Researcher: The target is a DUF2442 domain-containing protein from Bacteroidales, possibly just one domain of it, and the binder is a helical minibinder of 63 residues.

Target sequence: MEMNIIKVWVDDEFVNIQDDKGQVWQERIADYPRLRYATKAQRDDFEYDNLGIHWEKLDEDLSFEGFVRNRPEQTNQLAQVFKRFPMINVSMLARHMGIPQSVFASYLCGLKKPSEKRKKEIEKALQELGDELSSVTLV

Starting binder: SALRFAYRFAKLWAHRNGLLTSLFSELDTPEQGIEVVRRAKEQGMTAREAFYSVLEDIDAARQ

Backbone model:
């Protein structure tokens, strides 16, 4: 392994690692549902070794080398929408629209591009959800 | 157990290969995550190609 990680810590937004040269690398907690929906105490309950970080009770594992890898979905416009709204279950939205989850997931990772028609269908579904949410009242 | 170790490896492998482990929540079982790794290595697929091939099989089985 080319990296020598000497420090690992989790704050409210990031999982952080620091190498022996002082470089810090981060993973956003919101990108990992098993961390995002965990409590602070659960996110702090980790161990790490020479390969990566392990949250045994959350069943999540992140490799140190993965912290520095390029992920095309992080620059993908559609993927960024769902990062902004992590409360939206992507699989359930795809199901609501009648799109197979595999097709929808392929858009988010950049393996396939949605057609212009498909983009409009996705936009419409999101706008309809927003309209319904804006009409919610609690008595 | 051997399944738990293999699945941990699959998540580390996915993250190391630039595939968000959050995509593994689209899978129904740990065995499907292990299958992603097997396909990538044995069939010469990228991590993304292998992941989506497994996801396609899951969708087909649900029809």
């Amino acid at each position: 392994m080319e990296m020598n990680i000497i420090k690992v810590w989790v704050d409210d937004e990031f999982v952080n690692i620091q190498d022996d040269k002082g470089q810090v690398w981060q993973e956003r907690i919101a990108d990992y549902p098993r961390l995002r929906y965990a409590t602070k105490a659960q996110r702090d309950d980790f161990e790490y070794d020479n390969l990566g970080i392990h949250w045994e009770k959350l069943d999540e594992d992140l490799s140190f080398e993965g912290f520095v890898r390029n992920r095309p979905e992080q620059t993908n416009q559609l993927a960024q929408v769902f990062k902004r709204f992590p409360m939206i279950n992507v699989s359930m939205l795809a199901r609501h629209m009648g799109i197979p989850q595999s097709v929808f997931a392929s858009y988010l990772c950049g393996l396939k591009k949605p057609s212009e028609k498909r983009k409009k269908e996705i936009e419409k579904a999101l706008q309809e959800l927003g309209d319904e949410l804006s009409s919610v009242t609690l008595v | 157990s051997a399944l738990r170790f293999a699945y941990r490896f699959a998540k580390l492998w996915a993250h190391r290969n630039g595939l968000l482990t959050s995509l593994f929540s689209e899978l129904d079982t740990p065995e499907q995550g292990i299958e992603v790794v097997r396909r990538a290595k044995e069939q010469g697929m990228t991590a993304r190609e292998a992941f989506y091939s497994v996801l396609e099989d899951i969708d087909a089985a649900r029809q």

What is the site like?

Modeller: It combines acidic strands with neighbouring helices and loops. The binder's first helix lies along target Glu56, Asp59, Asp61 and Ser63, the following loop sits by target Tyr32 and Arg71, and the fourth helix reaches target Ser102 and Cys109. All structures and effects here come from computed predictions, not measurements.

Researcher: True or false: Lys11Met+Arg16His+Leu20Tyr+Arg48Glu makes a weaker binder than the start.

Modeller: True, it is predicted to be weaker, so the starting design stays. The mutant cannot be placed reliably, but it gives up the positive charges that paired binder Lys11 with target Asp59 and Asp61, Arg16 with target Glu65, and Arg48 with target Glu73. That may be the cost, though the larger ring at loop position 20 could contribute.

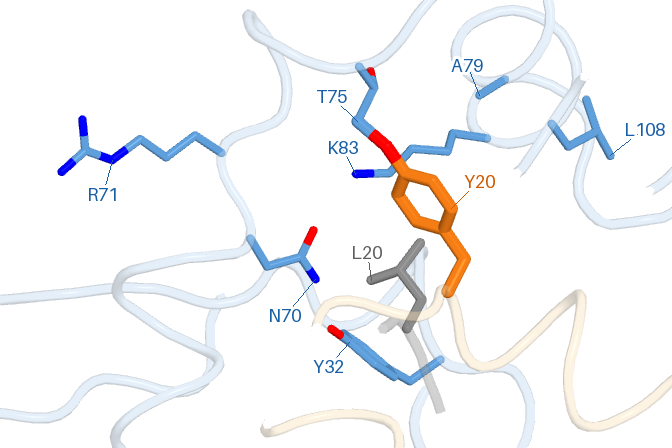
Leu20Tyr, with the old side chain gray, the new one orange, and target residues including Tyr32, Arg71 and Lys83 blue. Throughout, dashed lines are the polar contacts of just the one model drawn; only those that persist from model to model count as bonds in the text.

Researcher: Claim: Lys11Arg+Leu20Met+Ser22Phe+Arg62Lys binds better than the start. Agree or disagree?

Modeller: Agree, it is predicted to bind far better and becomes the best design so far. Binder Arg11 keeps the salt bridges to target Asp59 and Asp61. Met20 still touches target Tyr32 and Glu73, exchanging Arg71 for Asp31 and Asn70. In the second helix, Phe22 reaches target Lys83 as well as Pro33, plausibly burying more surface than serine, while Lys62 lies near the like charge of target Arg95. No single mutation can take the credit.

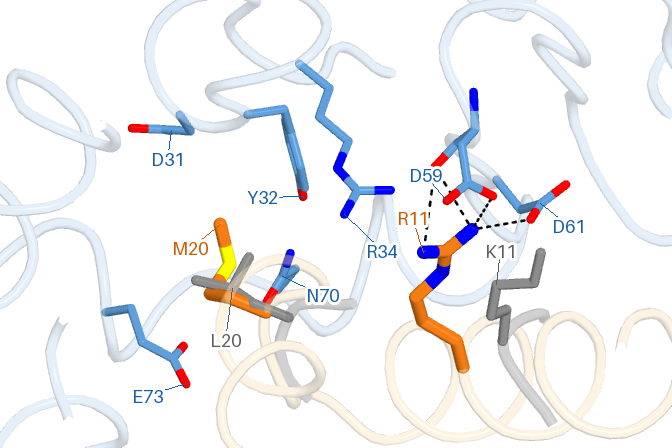
Lys11Arg and Leu20Met with target Asp31, Tyr32, Asp59, Asp61 and Glu73.

Researcher: Does Met20Asp tend to improve or spoil binding?

Modeller: It improves predicted binding and is carried forward. This loop residue gives up methionine's packing, rests against target Arg71 and forms a salt bridge with target Lys83. The new charge pair seems to outweigh sitting near negative target Glu73.

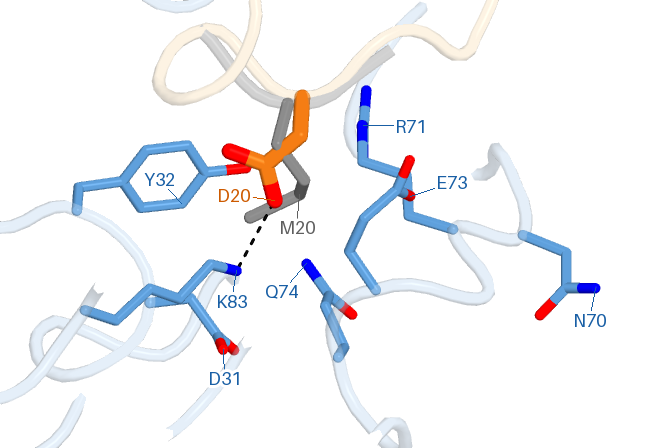
Met20Asp with target Tyr32, Arg71, Glu73 and Lys83.

Researcher: True or false: His15Asn+Gly18Gln+Arg48Asn+Ile58His weakens the best design so far.

Modeller: True, predicted binding is far weaker. In the first helix, His15 hydrogen-bonds to target Glu27, Tyr32, Ser63 and Arg71, and the smaller asparagine loses the first two. Binder Asn48 also loses the salt bridge to target Glu73. Gln18 gains contacts with target Arg69 and Asn70, evidently too little to compensate, and binder position 58 stays marginal.

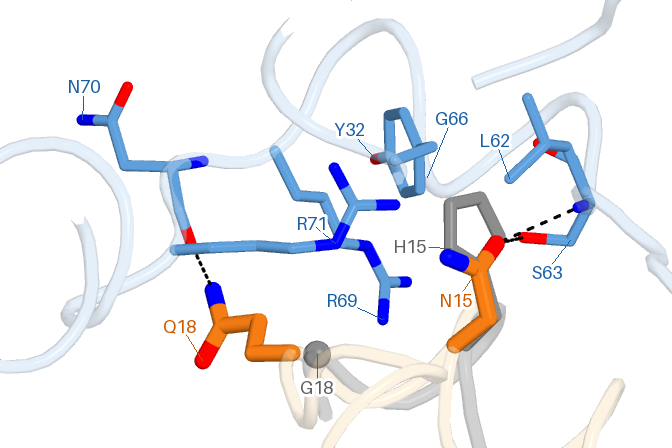
His15Asn and Gly18Gln with target Tyr32, Ser63, Arg69, Asn70 and Arg71.

Researcher: Claim: Arg8Lys+Leu12Phe+Asp20Asn+Glu26Gly beats the best design so far. Agree or disagree?

Modeller: Disagree; it is predicted to be about equal and is not kept. Binder Phe12 adds target Leu51, Gly52 and His54 to leucine's contacts. However, Lys8 loses target Trp55 and Glu56, Asn20 loses the salt bridge to target Lys83, and Gly26 no longer touches target Val90. Gains and losses may cancel.

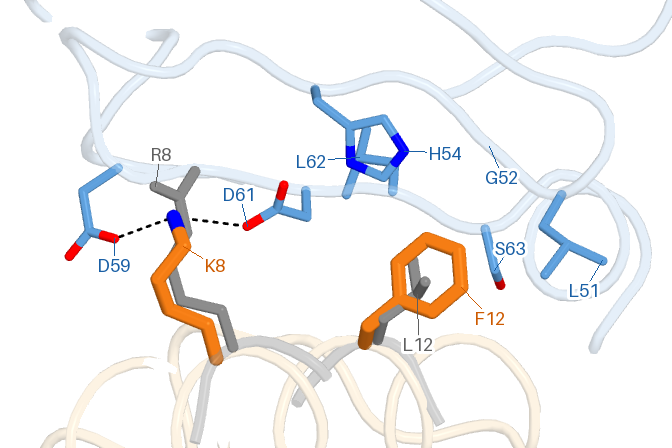
Leu12Phe and Arg8Lys with target Leu51, His54, Asp59 and Asp61.

Researcher: Would Arg8His+Glu26Leu improve or spoil binding?

Modeller: It is expected to spoil it. Binder Arg8 forms salt bridges with target Glu56, Asp59 and Asp61, whereas the shorter, mostly neutral histidine reaches only Asp61. In the second helix, Leu26 stays against target Val90 but loses a backbone hydrogen bond to target Ser91. The lost charge pairs are a likely cause, though the two mutations are not separated.

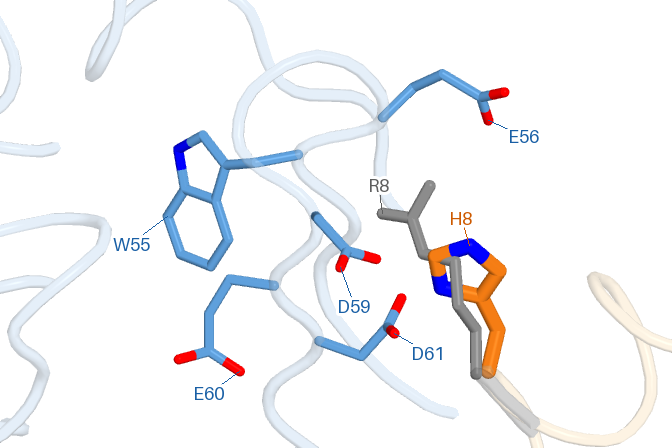
Arg8His with target Trp55, Glu56, Asp59 and Asp61.

Researcher: True or false: Leu19Tyr makes a weaker binder.

Modeller: True, far weaker in the prediction. This loop leucine hydrogen-bonds through its backbone to target Arg71, and the mutant has no dependable bound arrangement. Tyrosine has the same backbone, so that contact doesn't explain the result. Perhaps the ring disturbs the loop's shape.

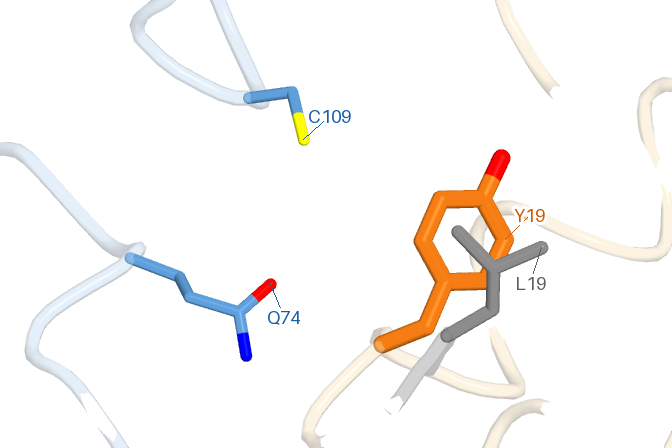
Leu19Tyr with target Gln74 and Cys109.

Researcher: Claim: Leu12Arg binds better than the best design so far. Agree or disagree?

Modeller: Disagree; it is predicted to bind far worse. Binder Leu12 lies against target Asp61, Leu62 and Ser63, and with arginine the docking becomes uncertain. Despite the nearby acids, this spot probably needs nonpolar packing, since burying a charged group is costly.

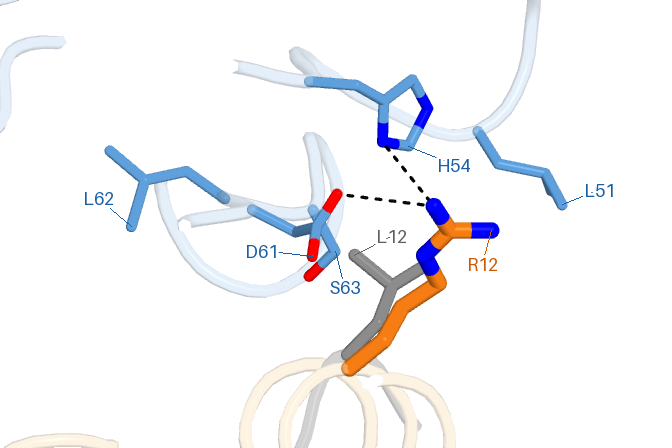
Leu12Arg with target Leu51, His54, Asp61, Leu62 and Ser63.

Researcher: Does Arg16Glu+Leu55Phe help or harm binding?

Modeller: It greatly harms modelled binding. Binder Glu16 keeps the backbone hydrogen bonds to target Ser63 and Arg69, but puts a negative charge against target Glu65, suggesting repulsion. In the fourth helix, Phe55 spreads from target Ser102 onto Gln101 and Ala105, and elsewhere binder Arg8 loses some contacts. Either mutation could be responsible.

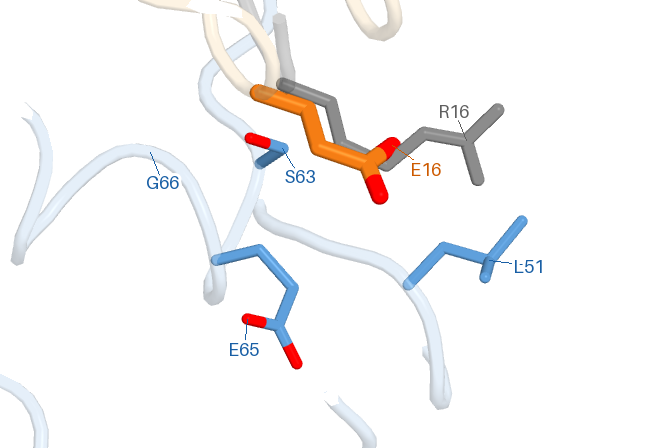
Arg16Glu with target Leu51, Ser63, Glu65 and Gly66.

Researcher: True or false: Thr21Ala weakens binding.

Modeller: True, and the predicted loss is large. Thr21, in the binder's second helix, hydrogen-bonds to target Glu60. Alanine has no hydroxyl and touches target Tyr32 instead, while binder Arg8 also loses some of its hold. As the only mutation, it suggests that this small polar contact helps seat the binder.

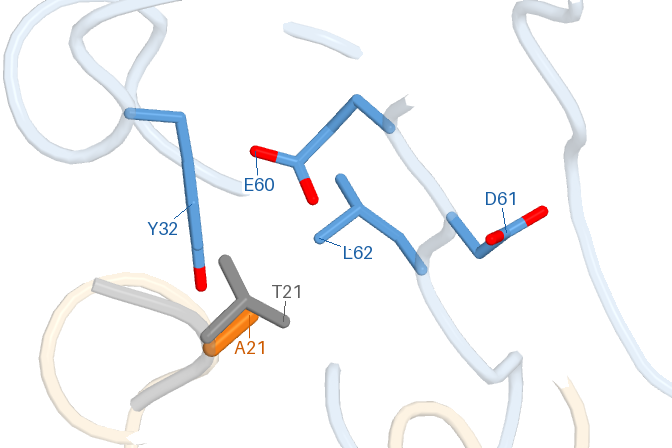
Thr21Ala with target Tyr32, Glu60, Asp61 and Leu62.

Researcher: Claim: Arg4Gln+Arg8Ile+Leu19Val+Ile58Met is a better binder. Agree or disagree?

Modeller: Disagree; computed binding is far worse. Binder Gln4 loses the salt bridges to target Glu56 and Asp59, and Ile8 merely rests on target Asp61. Val19 loses the backbone bond to target Arg71, while Met58 only grazes target Gln101, as isoleucine did. Removing two positive charges from opposite the acidic strands is the likeliest explanation.

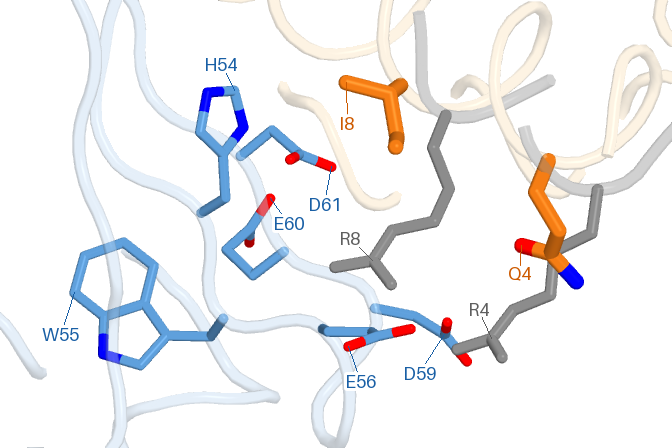
Arg8Ile and Arg4Gln with target Trp55, Glu56, Asp59 and Asp61.

Researcher: Does Arg4Leu+Arg11Phe+Leu23Ile+Glu56Lys in the binder tend to improve or spoil binding?

Modeller: It is predicted to spoil it badly. Binder Leu4 makes no lasting contact, and Phe11 replaces salt bridges to target Asp59, Glu60 and Asp61 with simple packing against Asp61. Ile23 shifts from target Glu73 to Leu108, and binder position 56 stays peripheral. Again, hydrophobic side chains seem poor replacements for those charge pairs.

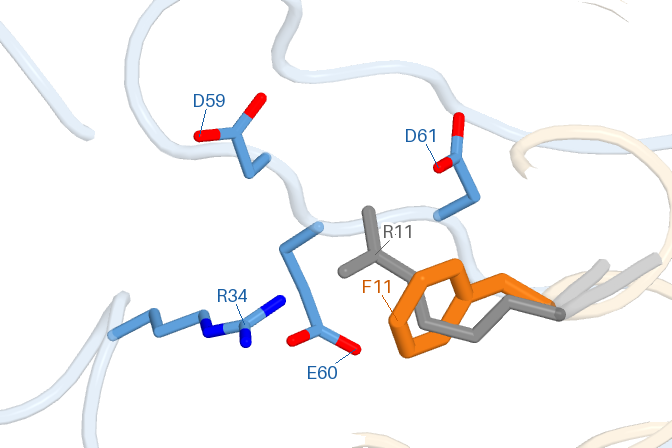
Arg11Phe with target Arg34, Asp59, Glu60 and Asp61.

Researcher: True or false: His15Tyr makes a weaker binder.

Modeller: True, it is expected to be far weaker. Binder His15 fits among target Tyr32, Leu62 and Gly66, with ring nitrogens suited to the surrounding hydrogen bonds. No trustworthy complex emerges with tyrosine, which is probably too long and cannot reproduce that network.

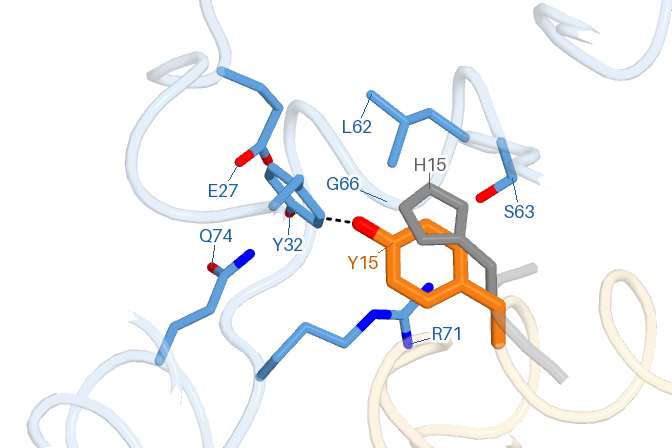
His15Tyr with target Glu27, Tyr32, Leu62, Ser63 and Arg71.

Researcher: Claim: Arg16Gln+Gly18Val+Asp20Glu+Lys62Arg improves on the best design so far. Agree or disagree?

Modeller: Disagree; it is predicted to bind far worse. Beforehand, binder Arg16 touches target Glu65, Gly18 skims target Arg69 to Arg71, Asp20 pairs with target Lys83, and Lys62 meets target Arg95. The mutant's placement is too uncertain to give new contacts. Valine might strain a loop that glycine allows, but that is conjecture.

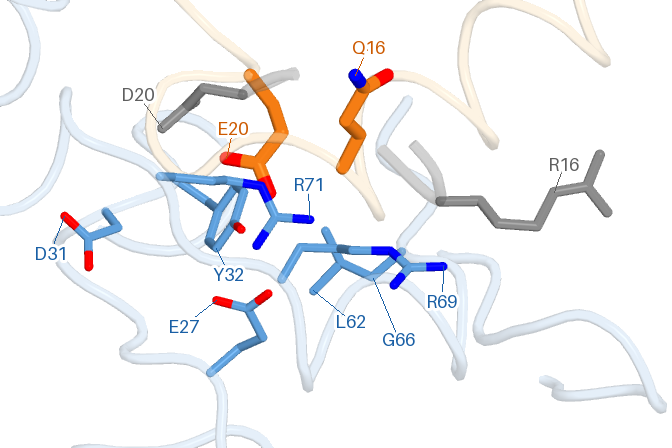
Arg16Gln and Asp20Glu, laid onto the earlier design's pose, with target Tyr32, Gly66, Arg69 and Arg71.

Researcher: Would Leu19Trp+Phe22Tyr improve or spoil binding?

Modeller: It sharply lowers predicted binding. Binder Phe22 sits against target Phe82, Lys83 and Val90, a largely nonpolar patch where a hydroxyl may be unwelcome. Trp19 puts another large ring in the loop beside target Arg71, echoing Leu19Tyr. With no reliable structure for the mutant, neither explanation is established.

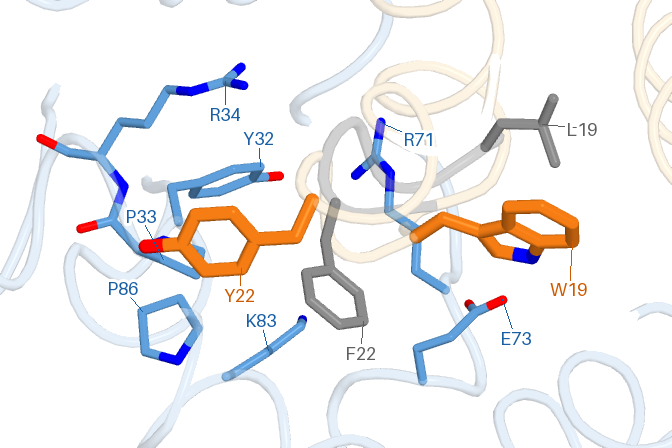
Phe22Tyr and Leu19Trp, laid onto the earlier design's pose, with target Pro33, Arg71, Lys83 and Pro86.

Researcher: True or false: Leu12Phe+Leu27Phe weakens binding.

Modeller: False, it is predicted to bind more strongly and becomes the best design so far. Binder Phe12 keeps target Asp61, Leu62 and Ser63 and extends over Leu51, Gly52 and His54. Binder loop position 27 has no persistent target contact before or after. The broader packing is a plausible cause, but Phe27 could act indirectly, and the earlier mutant containing Phe12 only breaks even.

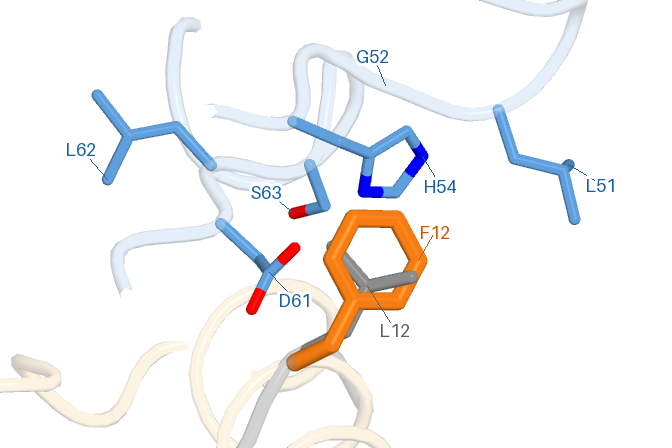
Leu12Phe with target Leu51, Gly52, His54, Asp61, Leu62 and Ser63.

Researcher: Claim: Arg8Tyr+Arg11Tyr+Phe12Leu+Leu19Tyr binds better than that design. Agree or disagree?

Modeller: Disagree; predicted binding is far worse. The mutant has no convincing bound position. It removes two arginines that pair with target Asp59 and Asp61, gives up the ring over target His54, and includes Leu19Tyr, which is damaging alone. All could contribute.

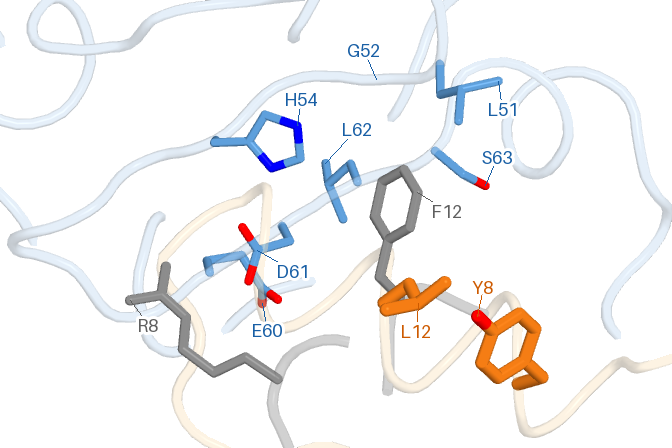
Arg8Tyr and Phe12Leu, laid onto the earlier design's pose, with target Leu51, His54, Asp61 and Ser63.

Researcher: Which design is best overall?

Modeller: The one carrying Lys11Arg+Leu12Phe+Leu20Asp+Ser22Phe+Leu27Phe+Arg62Lys. It is predicted to bind far better than the start, with a confidently modelled interface.

Final binder: SALRFAYRFARFWAHRNGLDTFLFSEFDTPEQGIEVVRRAKEQGMTAREAFYSVLEDIDAAKQ

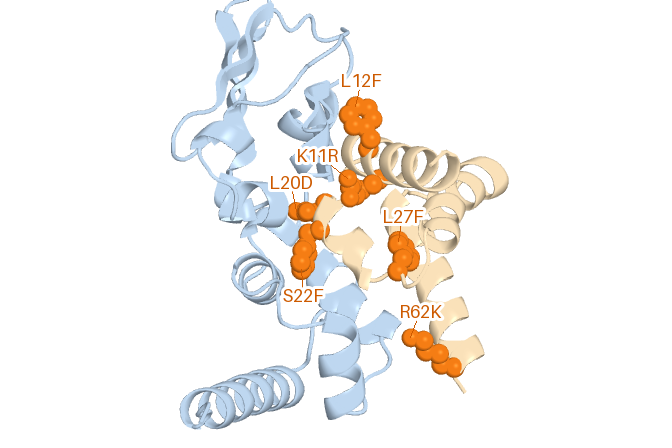
The whole final complex, with the target pale blue, the binder pale orange and side chains that differ from the start as orange spheres.

Researcher: What does this target want from a binder?

Modeller: The predictions favor a first helix with arginines at 4, 8 and 11 facing target Glu56, Asp59 and Asp61, although that evidence comes from combined mutations. They also favor a hydrophobic residue at binder position 12, probably phenylalanine, histidine at 15, and Thr21 for its bond to target Glu60. At binder position 20, aspartate near target Lys83 does better than methionine. Binder Phe22 and Leu23 add packing around target Leu108, while binder Arg48, Phe51, Tyr52, Leu55 and Asp59 cover target Glu73 and the stretch from Pro100 to Lys112, with their individual worth untested.

The predictions argue against arginine at binder position 12, tyrosine at 15, large rings at 19 and alanine at 21. Less directly, they also disfavor an acid at 16 beside target Glu65, and stripping positive charge from the first helix.